An exposed stretch of β-structure poses a mixed chemical problem: its backbone needs hydrogen-bond partners, its nonpolar side chains need cover, and the charges around them must be accommodated. The site studied here, on a TonB family protein from Sphingomicrobium, combined all three demands, and the starting binder was a 64-residue miniprotein. All structures and outcomes were computed, with no affinity measurements behind them.

Target sequence: MTIANLLLLLTAVQAQPPAPEAVNRTMEFIAARPEEAMVLGHYGRLTVRSRIAEGGQLNDLRVAKSSGSDLLDAATLADLEGGSVRGSEVGDIVDIEVDYLPFDQDNIREYSCRQATRDLTWWQSLSDQNTPRNSSIYRMLSGLLLIGTIDHGSPQKQAARYKAFGAHFATSIERCRARPDASFLTTAVTAD

Starting binder: MRTLGIKLATGQAIFIEVDDDGNVVLDPRDEEELRAVIEALEKQFGVEFEYDPERKIIRVKAPQ

This is the structural model for those sequences.
């Protein structure tokens, strides 16, 4: 066996990761969670990669970065099938960012304890590093409380809600189990 | 300039450009496409939109 044949065997045994593709542009796709994802508490962000074909058609759709949910990834590929892009060149490689939000940002008080419990449970199931406080749910709600309606409401009330949300968040999930139809936000900003 | 994808009432995804002021930049192929895009935007954002044919943009309709 020559040294060249041994090197060929070593390269054939060792799987190499795919080379990164040169992405020409990134686009956003707006989608709402399918009902099954809501029941399971699946939410989050994924990236779908595609090659632009004649007429702006999305060809070769594939998941470049998973949401962590096979259901959301598959639903996104199905929604994008047969889609079209205005203003791209044939052959362009595009990344399509999709963020399945856990709640409607315009109606944050409608985000129920039942739904928040599902969503946070699933988040924590993905990794032992995942906590309620490091979830996008915490970041989004705390951010909206900080800057949401300050110019139309009392700044003192808004600041108090932001502070209470931070202080009560750890116990709010527990309190939610007793009141599944209650607003998660309202539960988190009030003392027991 | 950003590109925004939305789902039309037909179920088909369309990706359209949005300028830095938040206007959708669109030269529609016909009135049916224009209507479908506006309907999808109104459903998605919960506000009314209007088309400016001189600038070829779709923008949030000013309150009356």
């Amino acid at each position: 066996m020559t040294i060249a044949n041994l090197l060929l065997l070593l390269t054939a045994v060792q799987a190499q990761p795919p080379a990164p593709e040169a992405v020409n542009r990134t686009m956003e796709f707006i989608a709402a969670r399918p009902e099954e994802a809501m029941v399971l508490g699946h939410y989050g962000r994924l990236t779908v990669r595609s090659r632009i074909a004649e007429g702006g058609q999305l060809n070769d759709l594939r998941v470049a970065k998973s949401s962590g949910s096979d259901l959301l990834d598959a639903a996104t590929l199905a929604d994008l099938e047969g889609g079209s892009v205005r203003g791209s060149e044939v052959g362009d490689i595009v990344d399509i960012e999709v963020d399945y939000l856990p709640f409607d940002q315009d109606n944050i008080r409608e985000y129920s304890c039942r739904q928040a419990t599902r969503d946070l449970t699933w988040w924590q199931s993905l990794s032992d590093q995942n906590t309620p406080r490091n979830s996008s749910i915490y970041r989004m709600l705390s951010g909206l409380l900080l800057i949401g309606t300050i110019d139309h409401g009392s700044p003192q009330k808004q600041a108090a809600r932001y502070k209470a949300f931070g202080a009560h968040f750890a116990t709010s999930i527990e309190r939610c189990r007793a009141r599944p139809d209650a607003s998660f936000l309202t539960t988190a900003v009030t003392a027991d | 300039m950003r590109t925004l994808g939305i789902k039309l009432a037909t179920g088909q995804a369309i990706f359209i450009e949005v300028d830095d002021d938040g206007n959708v930049v669109l030269d529609p192929r016909d009135e049916e496409e224009l209507r479908a895009v506006i309907e999808a935007l109104e459903k998605q954002f919960g506000v009314e939109f209007e088309y400016d044919p001189e600038r070829k943009i779709i923008r949030v309709k000013a309150p009356q």

The binder's first strand paired with the backbone of target E28 and I30, and its second with that of target S84 and R86. Each substitution was made in the incumbent, the best design up to that step.

## Step 1: I6T

Predicted binding for I6T was far weaker than for the starting design. In the binder's first strand, I6 had grazed target F29 and I30, whereas threonine reached only F29. A smaller, polar side chain probably suited this nonpolar patch poorly, and a new salt bridge between binder E17 and target R25 did not compensate.

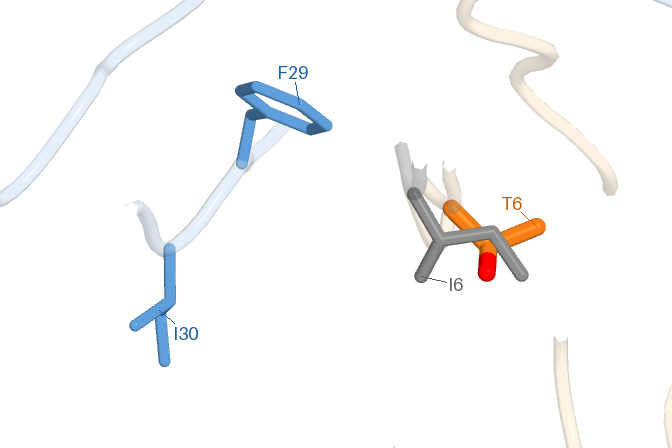
I6T beside target F29 and I30, with the old side chain gray, the new one orange and target residues blue. These views use one predicted model apiece and draw its polar contacts as dashes; some don't hold up in repeat predictions, and the text doesn't count them.

## Step 2: F15L

The computed consequence of F15L was greatly weakened binding. From the second strand, F15 had nestled among target M27, F29, L58, L80, V85 and I96 while its backbone bonded to S84 and R86. The leucine variant could not be placed reliably, suggesting that this hydrophobic pocket needed the larger, flat ring.

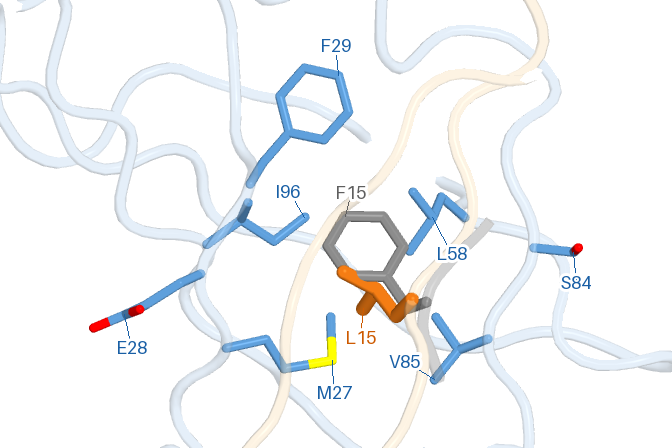
F15L laid onto the earlier pose, with target M27, F29, L58, V85 and I96 among the residues drawn.

## Step 3: Q12K

The Q12K variant was predicted to bind better and became the incumbent. Glutamine, in the second strand, had hydrogen-bonded to the backbone of target G82, which lysine merely brushed. Elsewhere, binder L26 settled against target R86, and binder R29 bonded to the backbone of target G55. The gain may have come from these adjustments or from the added positive charge.

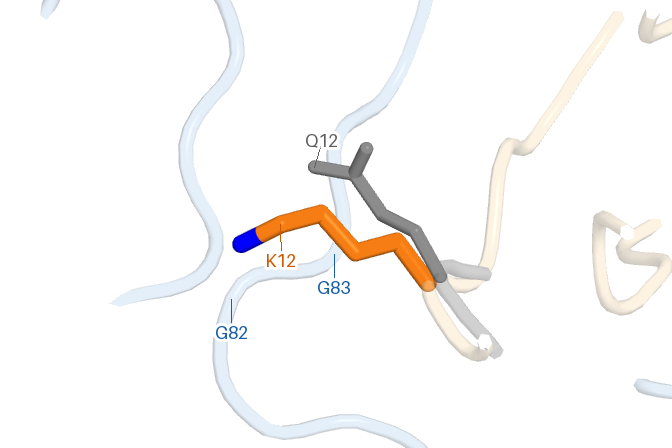
Q12K beside target G82 and G83.

## Step 4: E33W

In the model, E33W severely weakened the interface. E33, in the binder's helix, had formed a salt bridge with target R86, while tryptophan found no lasting partner. Binder F15 and L26 also lost their contacts with R86, and binder R29 its bond to target G55, although the bridge from binder E17 to target R25 appeared. The carboxylate probably held the arginine in place for its other partners.

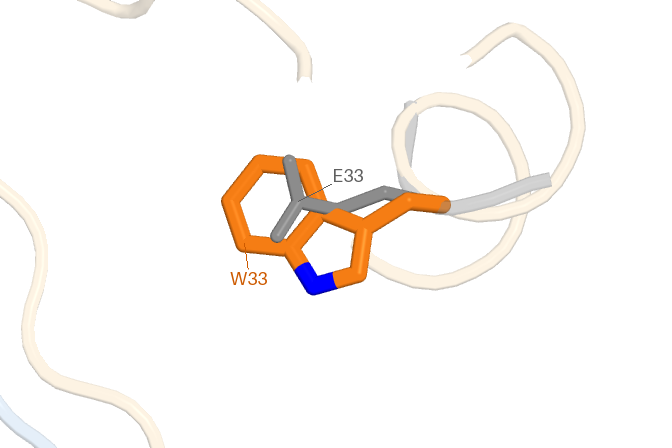
E33W with the old binder laid onto the new pose, and no target residue near enough to draw.

## Step 5: I16V

I16V was strongly unfavorable for predicted binding. This second-strand isoleucine had only skimmed target R86, and valine made no persistent contact. The contacts of binder L26 with target R86 and binder R29 with target G55 disappeared too, suggesting that bulk at position 16 supported the neighboring binder loop.

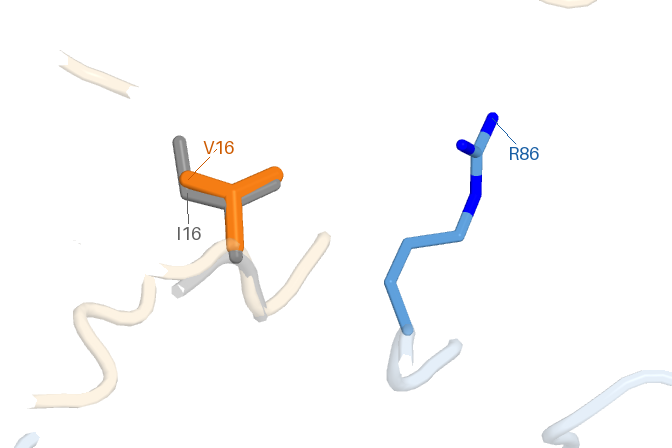
I16V beside target R86.

## Step 6: F45M

Modelled binding strength for F45M was lower than for the incumbent. The helical F45 by now lay only lightly against target I30, and methionine lost that contact. The rigid ring may also have braced the binder's own fold better than a flexible chain could.

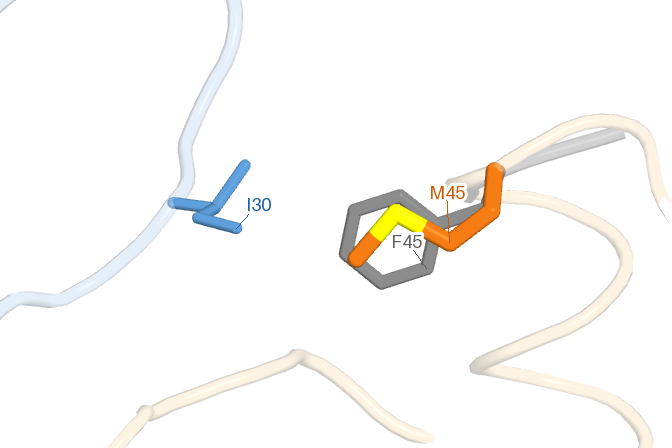
F45M beside target I30.

## Step 7: D27Y

D27Y resulted in weaker predicted binding. The backbone of D27, in a binder loop, had hydrogen-bonded to target R86. With tyrosine, this bond and the contact between binder L26 and R86 both vanished. Since the bond involved the main chain, aspartate may have served by shaping the loop.

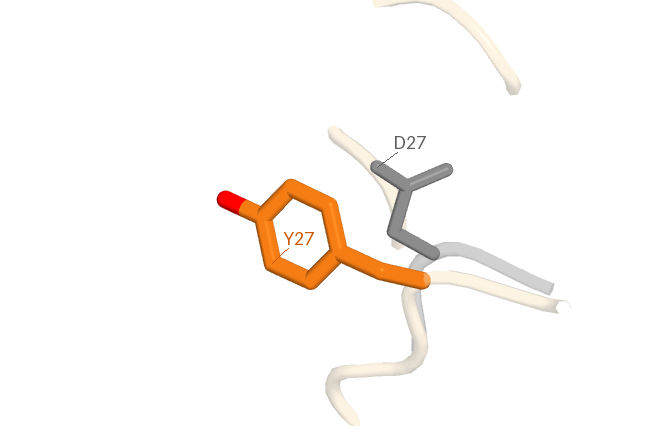
D27Y, with no target residue near enough to draw.

## Step 8: I14P

The I14P variant was dropped, being expected to bind far worse. I14 had rested against target R86, and the proline variant yielded no dependable binding geometry. Proline lacks an amide hydrogen and restricts the backbone, so it probably distorted the second strand between binder A13 and F15, both paired with the target.

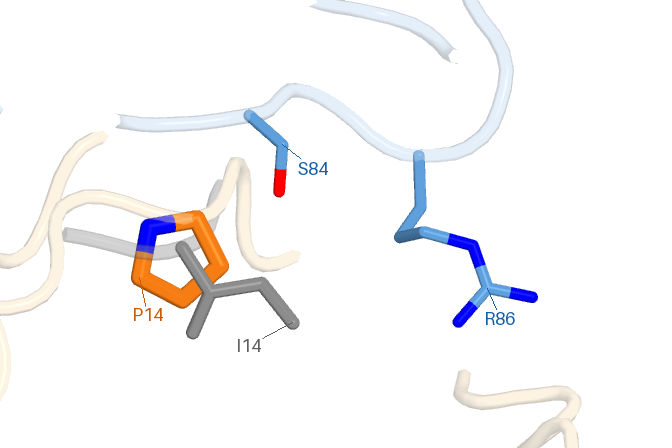
I14P laid onto the earlier pose, beside target S84 and R86.

## Step 9: K12E

The model indicated a much weaker interface for K12E. Lysine's faint contact with target G82 gave way to an equally faint one with S84, and binder R29 lost its bond to target G55. The order of lysine, then glutamine, then glutamate suggested a preference for positive charge, perhaps owing to nearby backbone carbonyls of the target.

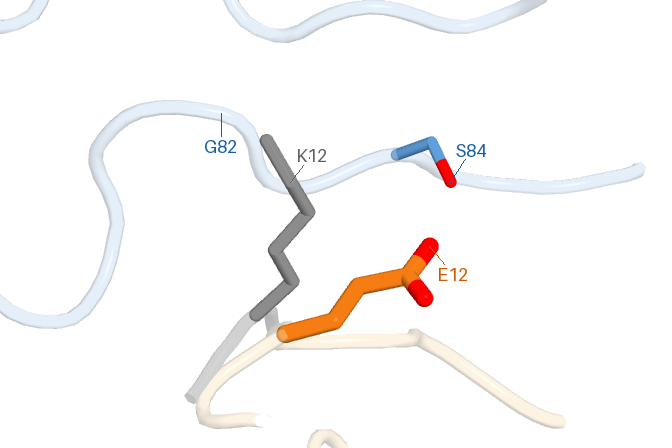
K12E beside target G82 and S84.

## Step 10: L4F

The computed effect of L4F was unfavorable. Both leucine and phenylalanine lay against target I30 from the first strand, so the contacts did not explain the loss. The ring may simply have been too bulky.

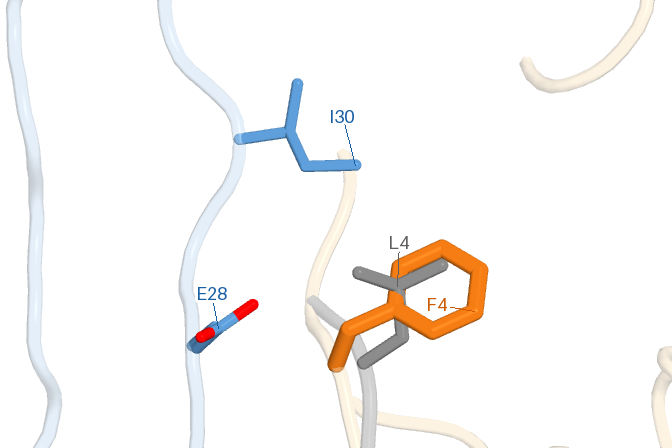
L4F beside target E28 and I30.

## Step 11: L26Y

Predicted binding for L26Y fell below that of the incumbent. Tyrosine kept this loop position's contact with target R86, but binder F15 lost its backbone bond to R86, and binder R29 its bond to target G55. The larger side chain possibly nudged the binder out of alignment.

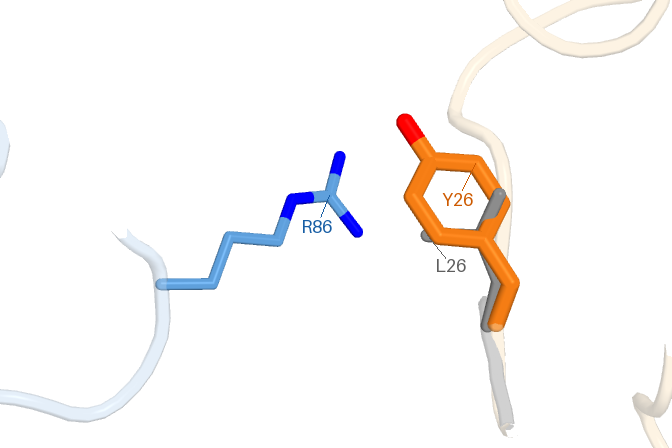
L26Y beside target R86, with the old binder laid onto the new pose.

## Step 12: E17I

The modelled consequence of E17I was weakened binding. The second-strand glutamate had lightly contacted target R25, R86 and G87, whereas isoleucine no longer reached R25. An acid near these arginines probably supplied attraction even without a settled salt bridge.

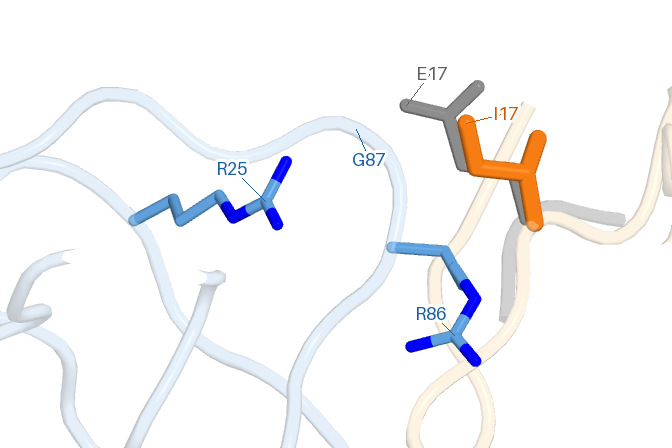
E17I beside target R25, R86 and G87.

## Step 13: L26F

The L26F variant was predicted to bind far worse and was set aside. Phenylalanine still met target R86, binder I16 pressed closer to that arginine, and binder E17 bridged to target R25. However, binder T3 and G5 lost their backbone bonds to target E28, and binder L4 left target I30. As with tyrosine, a ring here seemed to cost strand pairing.

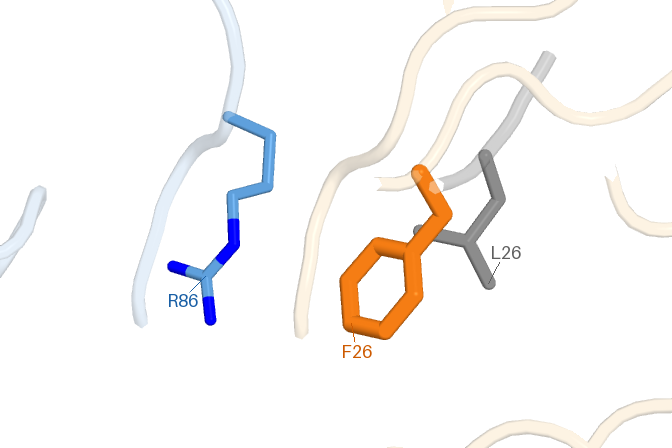
L26F beside target R86.

## Step 14: L4V

According to the model, L4V left the interface about as strong as before, and the incumbent retained leucine. Valine preserved the contact with target I30. Given the phenylalanine result, a modest aliphatic side chain appeared to be what this position needed.

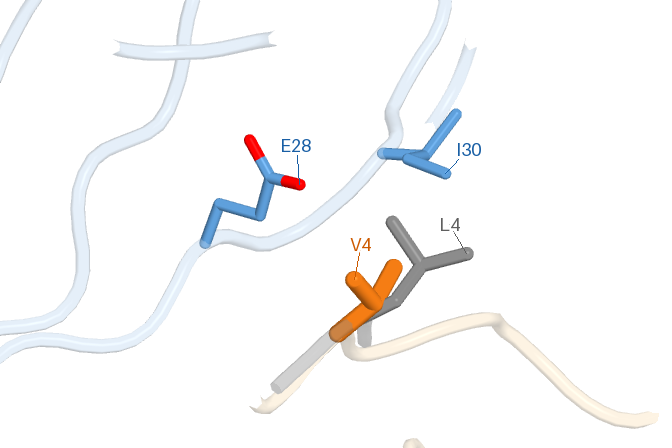
L4V beside target E28 and I30, with the old binder laid onto the new pose.

## Step 15: T3L

T3L was highly unfavorable for computed binding. T3, in the first strand, had lain against target M27 and paired with the backbone of E28, but the leucine variant had no trustworthy pose. Compact, β-branched threonine favors strand geometry, and the longer leucine may have crowded this junction.

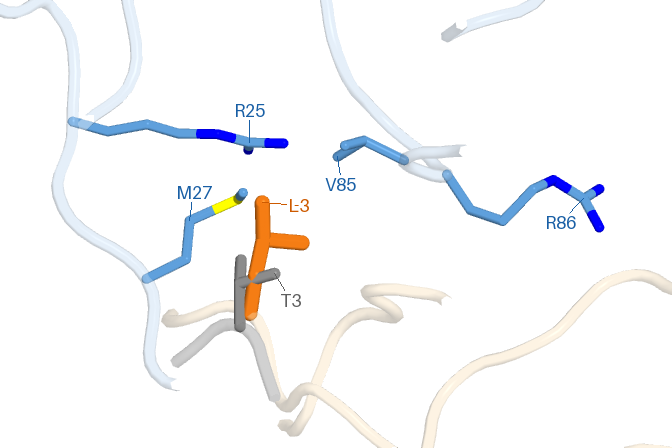
T3L laid onto the earlier pose, beside target R25, M27, V85 and R86.

## Step 16: I16F

Predicted binding for I16F exceeded that of the incumbent, which it replaced. Phenylalanine gave up isoleucine's slight contact with target R86 and made no consistent one of its own. Instead, binder L4 gained contact with target E28, binder I6 settled against target I30, and binder E17 bridged to target R25. Together with the loss for valine, this suggested that greater bulk helped indirectly, through the binder's internal packing.

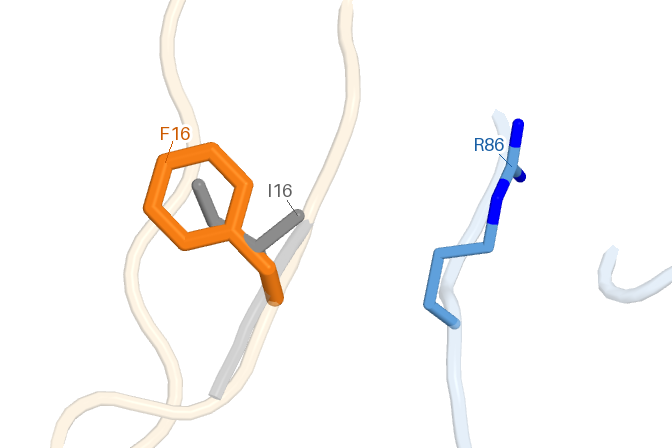
I16F beside target R86.

## The resulting design

The best design carried Q12K/I16F. It was predicted to bind far better than the starting design, with a confidently modelled interface.

Final binder: MRTLGIKLATGKAIFFEVDDDGNVVLDPRDEEELRAVIEALEKQFGVEFEYDPERKIIRVKAPQ

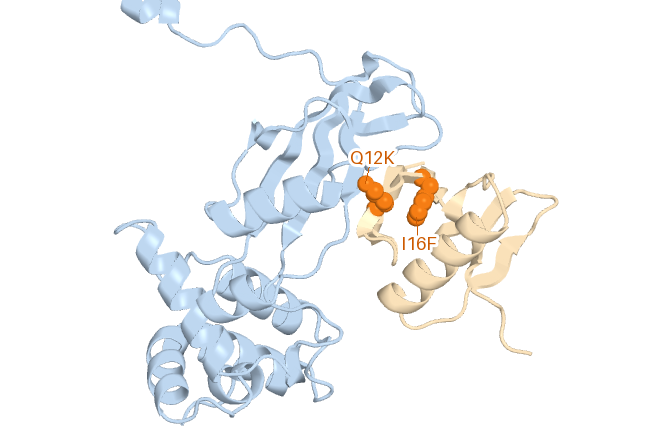
The whole final complex, with the target pale blue, the binder pale orange and the side chains that differ from the start as orange spheres.

The predictions favored a binder whose T3 and G5 paired with the backbone of target E28 and I30, and whose A13 and F15 paired with S84 and R86. They favored phenylalanine at binder position 15 for the hydrophobic pocket, threonine at 3, leucine or valine at 4, and isoleucine at 6 beside target I30. Around target R25 and R86, they preferred binder acids at 17, 27 and 33, with leucine at 26. Binder R2 and K7 bridged to target E28 and D79, though neither was varied. At positions with little direct contact, lysine at 12 and phenylalanine at 16 and 45 fared best.

The predictions counted against smaller side chains at binder positions 6, 15 and 16, aromatic rings at 4 and 26, leucine at 3, an acid at 12, proline in the second strand, and hydrophobic replacements for the acids near the target's arginines.